Client: The target is a radical SAM pair-associated protein from Acetomicrobium, possibly just one domain of it. The site mixes greasy side chains with charged and polar ones, across strands and loops. How can a nanobody cover the former without burying the latter unpartnered?

Target: MSYYKSTTVTFCNDGYLVCLHRLFYSQTAIFAAAYKFTGKNIVKIFPMDERSIGVLFKPKNGRTLTEVENDAQIFVNEVLDQQIRLNLEREFGHIRDVIVEYAFSPVKKNF

Starting nanobody: QVQLQESGGGLVQPGGSLRLSCAASGTSLRNKVLGWYRQAPGKERELVASIYPNDRGYYAESVEGRFTISRDNVKNTLYLQMNSLKPEDTAMYYCRDYVDDSWGQGTQVTVSS

This is the structural model for those sequences.
């Protein structure tokens, strides 16, 4: 029984499907990445199973399937980038917030 | 125009088997992400199994090893083979086309002594 597969782009429903494992990719990262592609593609996000989210890219405004496939491949890299940004924020965001608060908070240094 | 019709449900004893069918009209099931859901009385509808365009299946833990999802593109029909049935499997079973957000009408499966 196959459970998890590497991120691949597969022909599906007259478009291209990217399957993302929920362990590695959050809805926040998926939305942030997918938003960049909604101008050129019909993009649908749906639960595939307990462990996976599907993102389907379909042609918009006369685009070819080759163009849509290319966008889906670019999306794979973009969703990884968005998730890495979220992971860094989770690990280091408190430190950044303290630095920003200290640097831009004129009233807290009253002597 | 798109219609999904489930069949094959019924009353069966624990340990028994059933094969559910979902016949589609107005659309092709080829190269689609499809699924079987079930709903027991007083519970939310839950995912049982999904099938990918490459016919790879994914299963809820509660049914893994006992249920098999498959597709016949010639008959335009989705199947759920259910083996080693338990009373907990008693529910109304629905097929779904995830992308077109289409549901069937459901077929009742009852597992009891």
């Amino acid at each position: 029984m196959s459970y998890y597969k590497s991120t691949t782009v597969t022909f599906c429903n007259d478009g291209y499907l990217v399957c993302l494992h929920r362990l590695f990719y959050s809805q926040t990262a998926i939305f942030a990445a997918a938003y960049k592609f909604t101008g050129k593609n019909i993009v649908k996000i749906f639960p595939m199973d307990e462990r996976s989210i599907g993102v389907l890219f379909k042609p918009k405004n006369g685009r070819t399937l080759t163009e849509v496939e290319n966008d889906a491949q670019i999306f794979v890299n973009e969703v990884l980038d968005q998730q890495i940004r979220l992971n860094l924020e989770r690990e280091f965001g408190h430190i950044r917030d303290v630095i920003v608060e200290y640097a831009f908070s004129p009233v807290k240094k009253n002597f | 125009q798109v219609q999904l019709q489930e069949s094959g449900g019924g009353l069966v004893q624990p340990g028994g088997s059933l094969r559910l069918s979902c016949a589609a009209s107005g659309t092709s099931l080829r190269n689609k992400v499809l699924g079987w859901y079930r709903q027991a009385p007083g519970k939310e509808r839950e995912l049982v199994a999904s099938i990918y365009p490459n016919d790879r299946g994914y299963y809820a833990e509660s049914v893994e090893g006992r249920f098999t999802i498959s597709r016949d593109n010639v008959k335009n029909t989705l199947y759920l083979q259910m083996n080693s049935l338990k009373p907990e499997d008693t529910a109304m079973y629905y097929c779904r086309d995830y992308v077109d957000d289409s549901w069937g009408q459901g077929t009742q499966v009852t597992v009891s002594s």

Consultant: Each step tests a mutation on the current lead, the best design so far. All structures and effects here are computed, and binding has not been measured. Numbering runs sequentially along each chain, rather than by an antibody scheme.

Client: What does P53T do, in the binder's CDR2?

Consultant: The starting design has no reliable placement on the target, so P53 has no known partner. The mutation is a predicted loss. Threonine frees the backbone and adds a hydroxyl, but the pose remains uncertain.

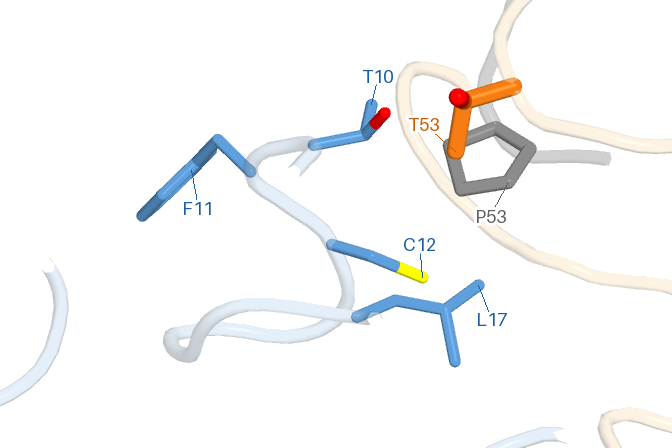
P53T near target T10, F11, C12 and L17, with the old side chain gray, the new one orange and target residues blue, as in all close-ups. Dashes in these pictures mark polar contacts in a single prediction; the text goes by what most predictions agree on, which may be fewer bonds.

Client: And V99L, in CDR3?

Consultant: V99 has no dependable contacts yet. Leucine is expected to hurt, and the longer side chain leaves the docking unresolved.

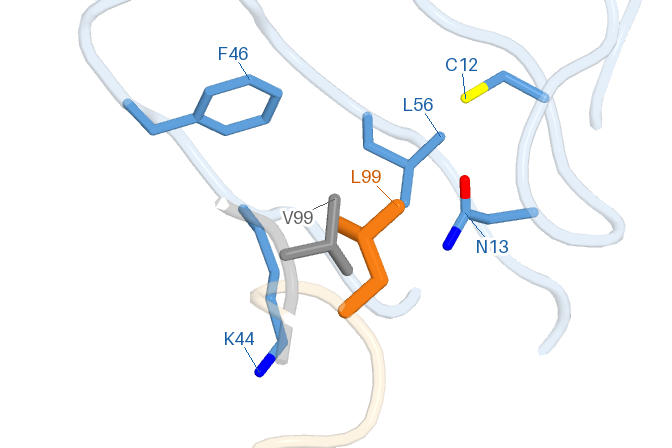
V99L with target C12, N13, K44, F46 and L56.

Client: What about R56K, in CDR2?

Consultant: What R56 touches is likewise unknown. The calculation disfavors lysine, although it keeps the positive charge. Without a trustworthy pose, I cannot say why.

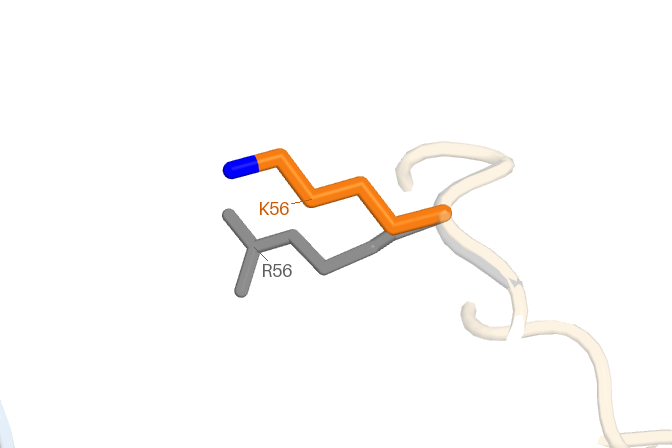
R56K, with the old binder laid onto the new pose and no target residue close enough to draw.

Client: Suppose CDR2 loses a hydroxyl, through Y52F?

Consultant: Y52 cannot be placed against the target at this stage. The variant is a poorer predicted binder, and its own position is just as doubtful.

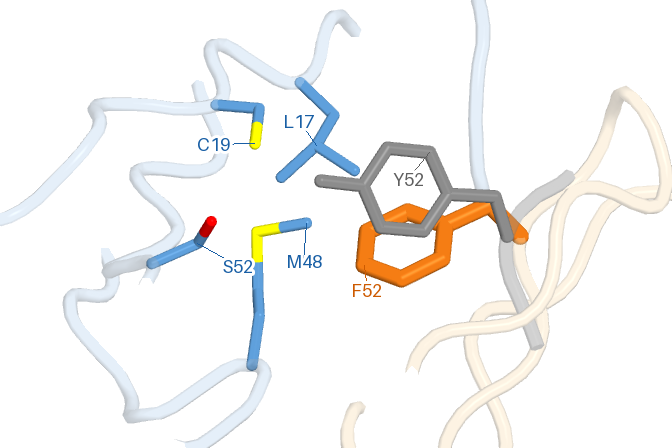
Y52F with target L17, C19, M48 and S52.

Client: How does D100N fare, in CDR3?

Consultant: D100 has no established partner. Swapping its acid for a neutral amide makes binding less likely, by the model, and no clear interface emerges.

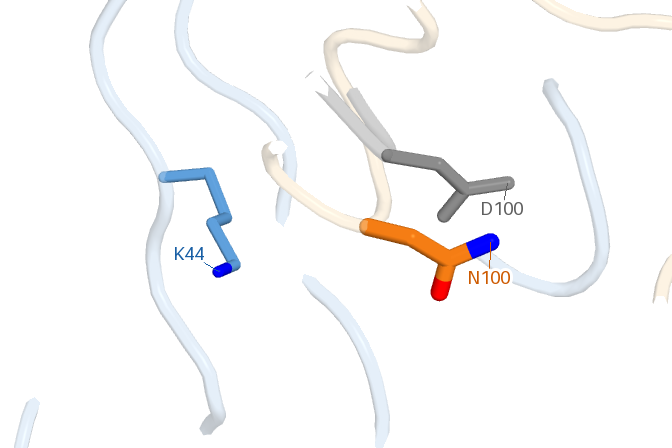
D100N with target K44.

Client: And V33S, in CDR1?

Consultant: Here too, the old contacts are undefined. The smaller, polar serine gives a predicted loss, with no settled pose to explain it. The starting design remains the current lead.

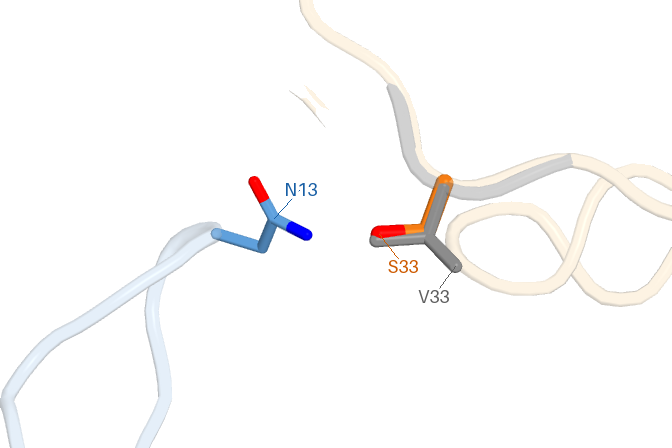
V33S with target N13, the old binder laid onto the new pose.

Client: What happens with Y98I, in CDR3?

Consultant: Y98 has no contacts I can trust. The mutation brings a large predicted gain and becomes the current lead. The nanobody now takes a defined pose, with I98 resting against target F46. A compact, branched hydrocarbon probably fits beside that ring better than a bulky phenol does.

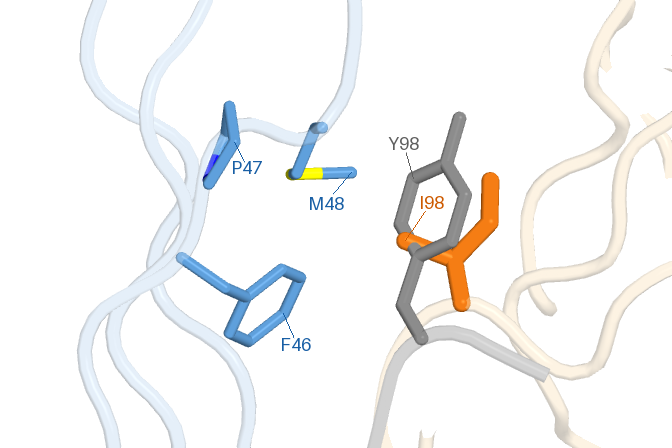
Y98I with target F46, P47 and M48.

Client: With I98 in place, what does neighboring V99E do?

Consultant: V99 lies against target N13 and F46, while its backbone hydrogen bonds to target K44. Glutamate is strongly disfavored by the calculation, and the defined pose disappears. The likely cost is putting a charge where valine covered an aromatic surface. Leucine also lost here earlier, so greasiness alone may not suffice.

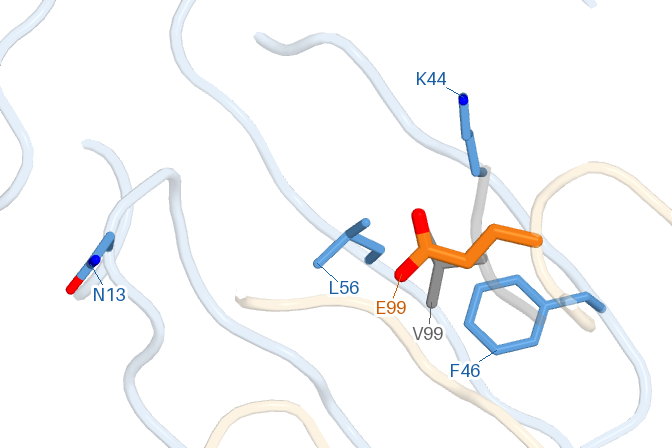
V99E with target N13, K44, F46 and L56.

Client: How about S50D, in CDR2?

Consultant: S50 only grazes target M48 and D49. Aspartate is expected to hurt. It forms a salt bridge with target K5, but sits near the like charge of D49, and the pose shifts. Binder V33 and D97 gain hydrogen bonds to target N13, and V99 reaches target L56. However, binder Y52 and Y58 lose their hold on D49, and I98 leaves F46. Repulsion plausibly drives that poor trade.

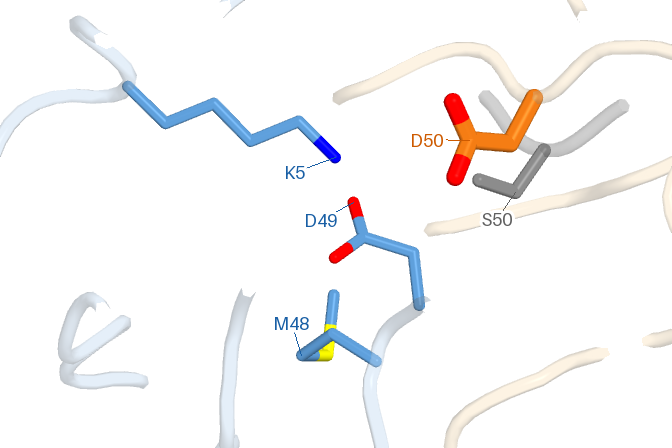
S50D with target K5, M48 and D49.

Client: What if position 53 takes a large ring, with P53W?

Consultant: In the current lead, P53 nestles against target T10, C12 and L17. Tryptophan makes a poorer predicted binder. It touches the same residues, and the links to target N13 and L56 seen with S50D appear again, but binder N31 loses target F11. Since threonine also lost, proline may be valuable for shaping the loop.

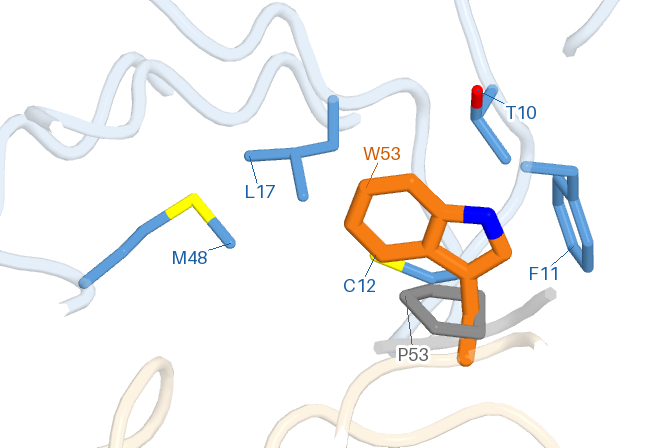
P53W with target T10, F11, C12, L17 and M48.

Client: And Y52F again, now alongside I98?

Consultant: Y52 leans on target M48 and hydrogen bonds to D49. The result is again a predicted loss. Phenylalanine gives up that bond and packs against target L17, C19 and M48, while binder V33 meets target C12, and both V33 and D97 bond to N13. The hydroxyl seems useful, though the contacts do not fully explain why these additions fail to compensate.

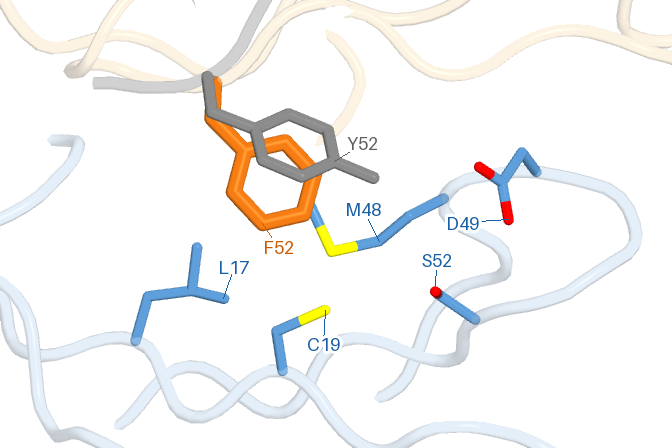
Y52F with target L17, C19, M48, D49 and S52.

Client: What does V33Y do, in CDR1?

Consultant: V33 sits against target M48. With tyrosine, the design is far more likely to bind, by the model, and becomes the current lead. Y33 keeps that packing, adds a hydrogen bond to the backbone of M48, and bonds through its own backbone to target N13. Elsewhere, binder D97 bonds to N13, V99 reaches target L56, and D100 forms a salt bridge with target K58. Binder Y52 loses its bond to D49, so that bond is evidently dispensable here.

Several of these additions also appeared in losing variants. The distinctive feature is probably tyrosine's reach: it both covers the methionine and hydrogen bonds to its backbone, which valine cannot do and serine is likely too short to manage.

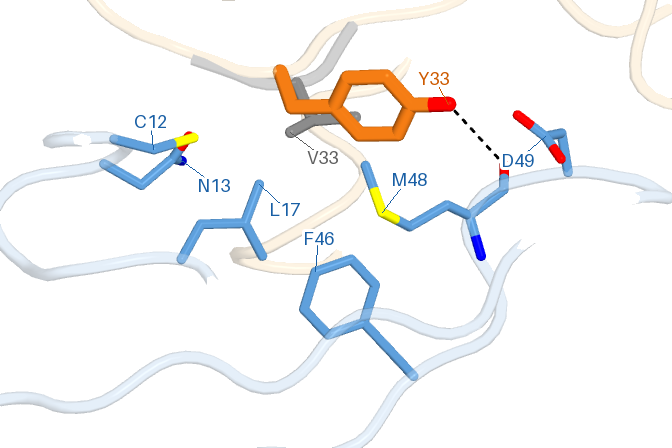
V33Y with target C12, N13, L17, F46, M48 and D49.

Client: On that background, what about N31M, also in CDR1?

Consultant: N31 touches target F11 and makes a backbone-to-backbone hydrogen bond with N13. Predicted binding is essentially unchanged, so the current lead stays. Methionine keeps both interactions, and binder Y58 picks up target R51 without evident benefit.

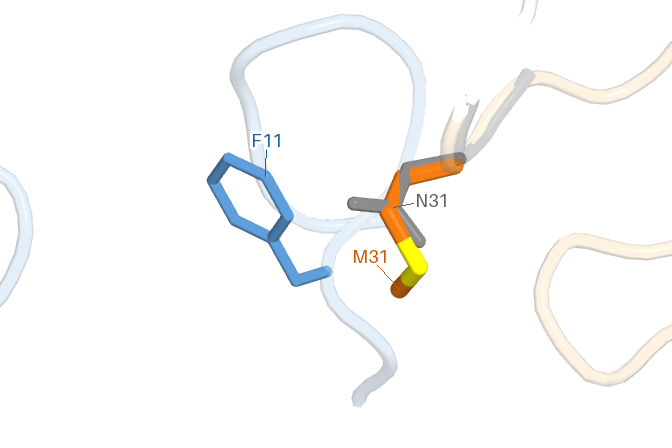
N31M with target F11.

Client: And Y58W, in CDR2?

Consultant: Y58 rests on target D49 and hydrogen bonds to E50. The calculation has no real preference, and tyrosine is retained. Tryptophan loses the hydrogen bond but lies across both acidic residues, so broader packing may offset it.

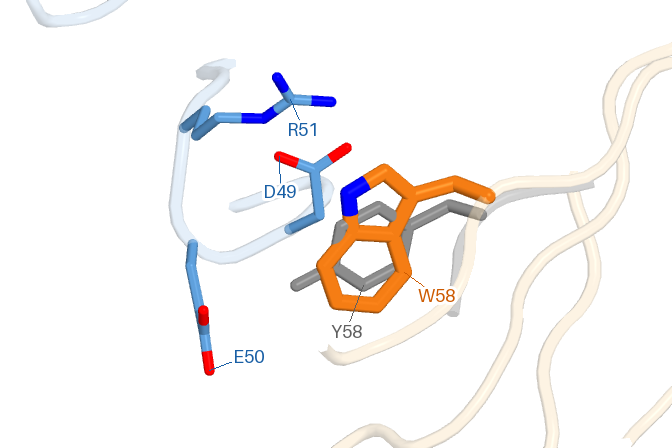
Y58W with target D49, E50 and R51.

Client: What about a charge at position 31, with N31R?

Consultant: The current lead still has N31 against target F11 and bonded to the N13 backbone. Arginine is expected to make little difference and is not carried forward. The same contacts persist, probably because a main-chain bond asks little of the side chain.

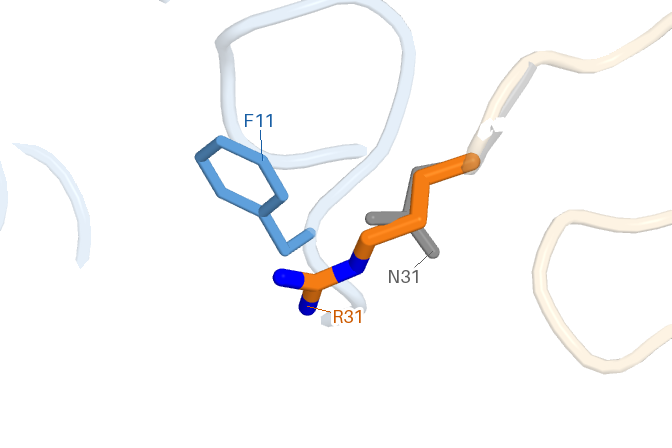
N31R with target F11.

Client: How does D97S fare, in CDR3?

Consultant: D97 hydrogen bonds to target N13. Serine produces a large predicted loss. It holds no steady contact, binder K32 and the Y33 backbone both let go of N13, and V99 loses target L56. I infer that aspartate's reach and carboxylate help organize the surrounding network.

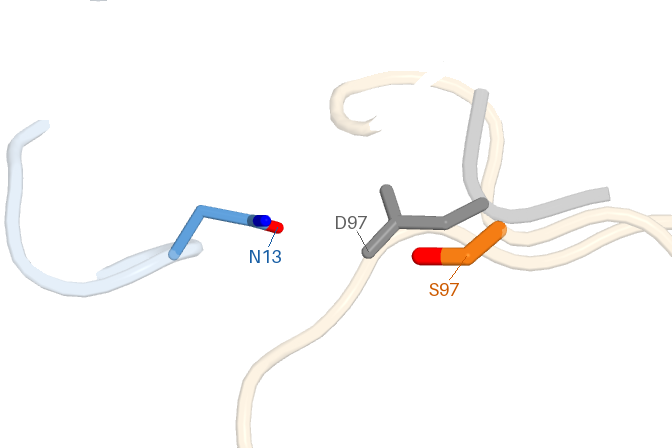
D97S with target N13.

Client: Which design comes out best overall?

Consultant: The one carrying Y98I and V33Y. It is a far better predicted binder than the start, with a confidently modelled interface.

Final nanobody: QVQLQESGGGLVQPGGSLRLSCAASGTSLRNKYLGWYRQAPGKERELVASIYPNDRGYYAESVEGRFTISRDNVKNTLYLQMNSLKPEDTAMYYCRDIVDDSWGQGTQVTVSS

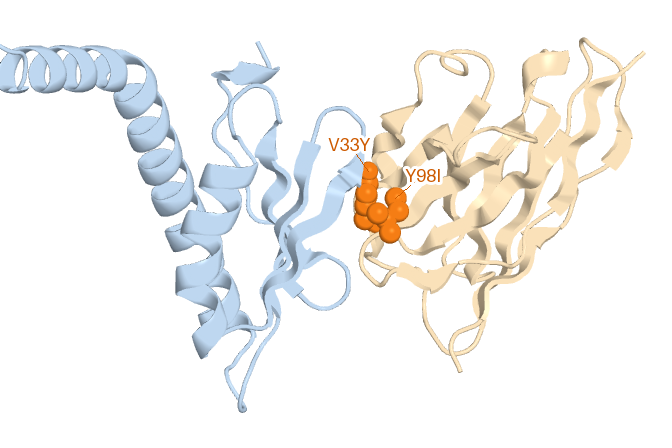
The whole final complex, with the target pale blue, the binder pale orange and side chains that differ from the start as orange spheres.

Client: So what does this target want from a binder?

Consultant: The predictions favor compact, branched hydrocarbons on target F46, supplied by binder I98 and V99, and a tyrosine at binder 33 that covers target M48 and bonds to its backbone. They also favor hydrogen bonds around target N13, from the side chain of binder D97, from D100, and from the backbone at 31 and 33. Binder D100 additionally pairs with target K58.

In CDR2, they favor keeping Y52 against target M48 and P53 against target C12. Binder L47, in the framework, joins Y58 on target D49. There is some latitude at the binder's position 58, which accepts either tyrosine or tryptophan, and at 31, which tolerates methionine or arginine.

They disfavor an acid at binder 99, beside target F46, or at 50, beside target D49, as well as shortening D97 to serine. Extra contacts alone are a poor guide, since several variants gain some and still lose predicted binding.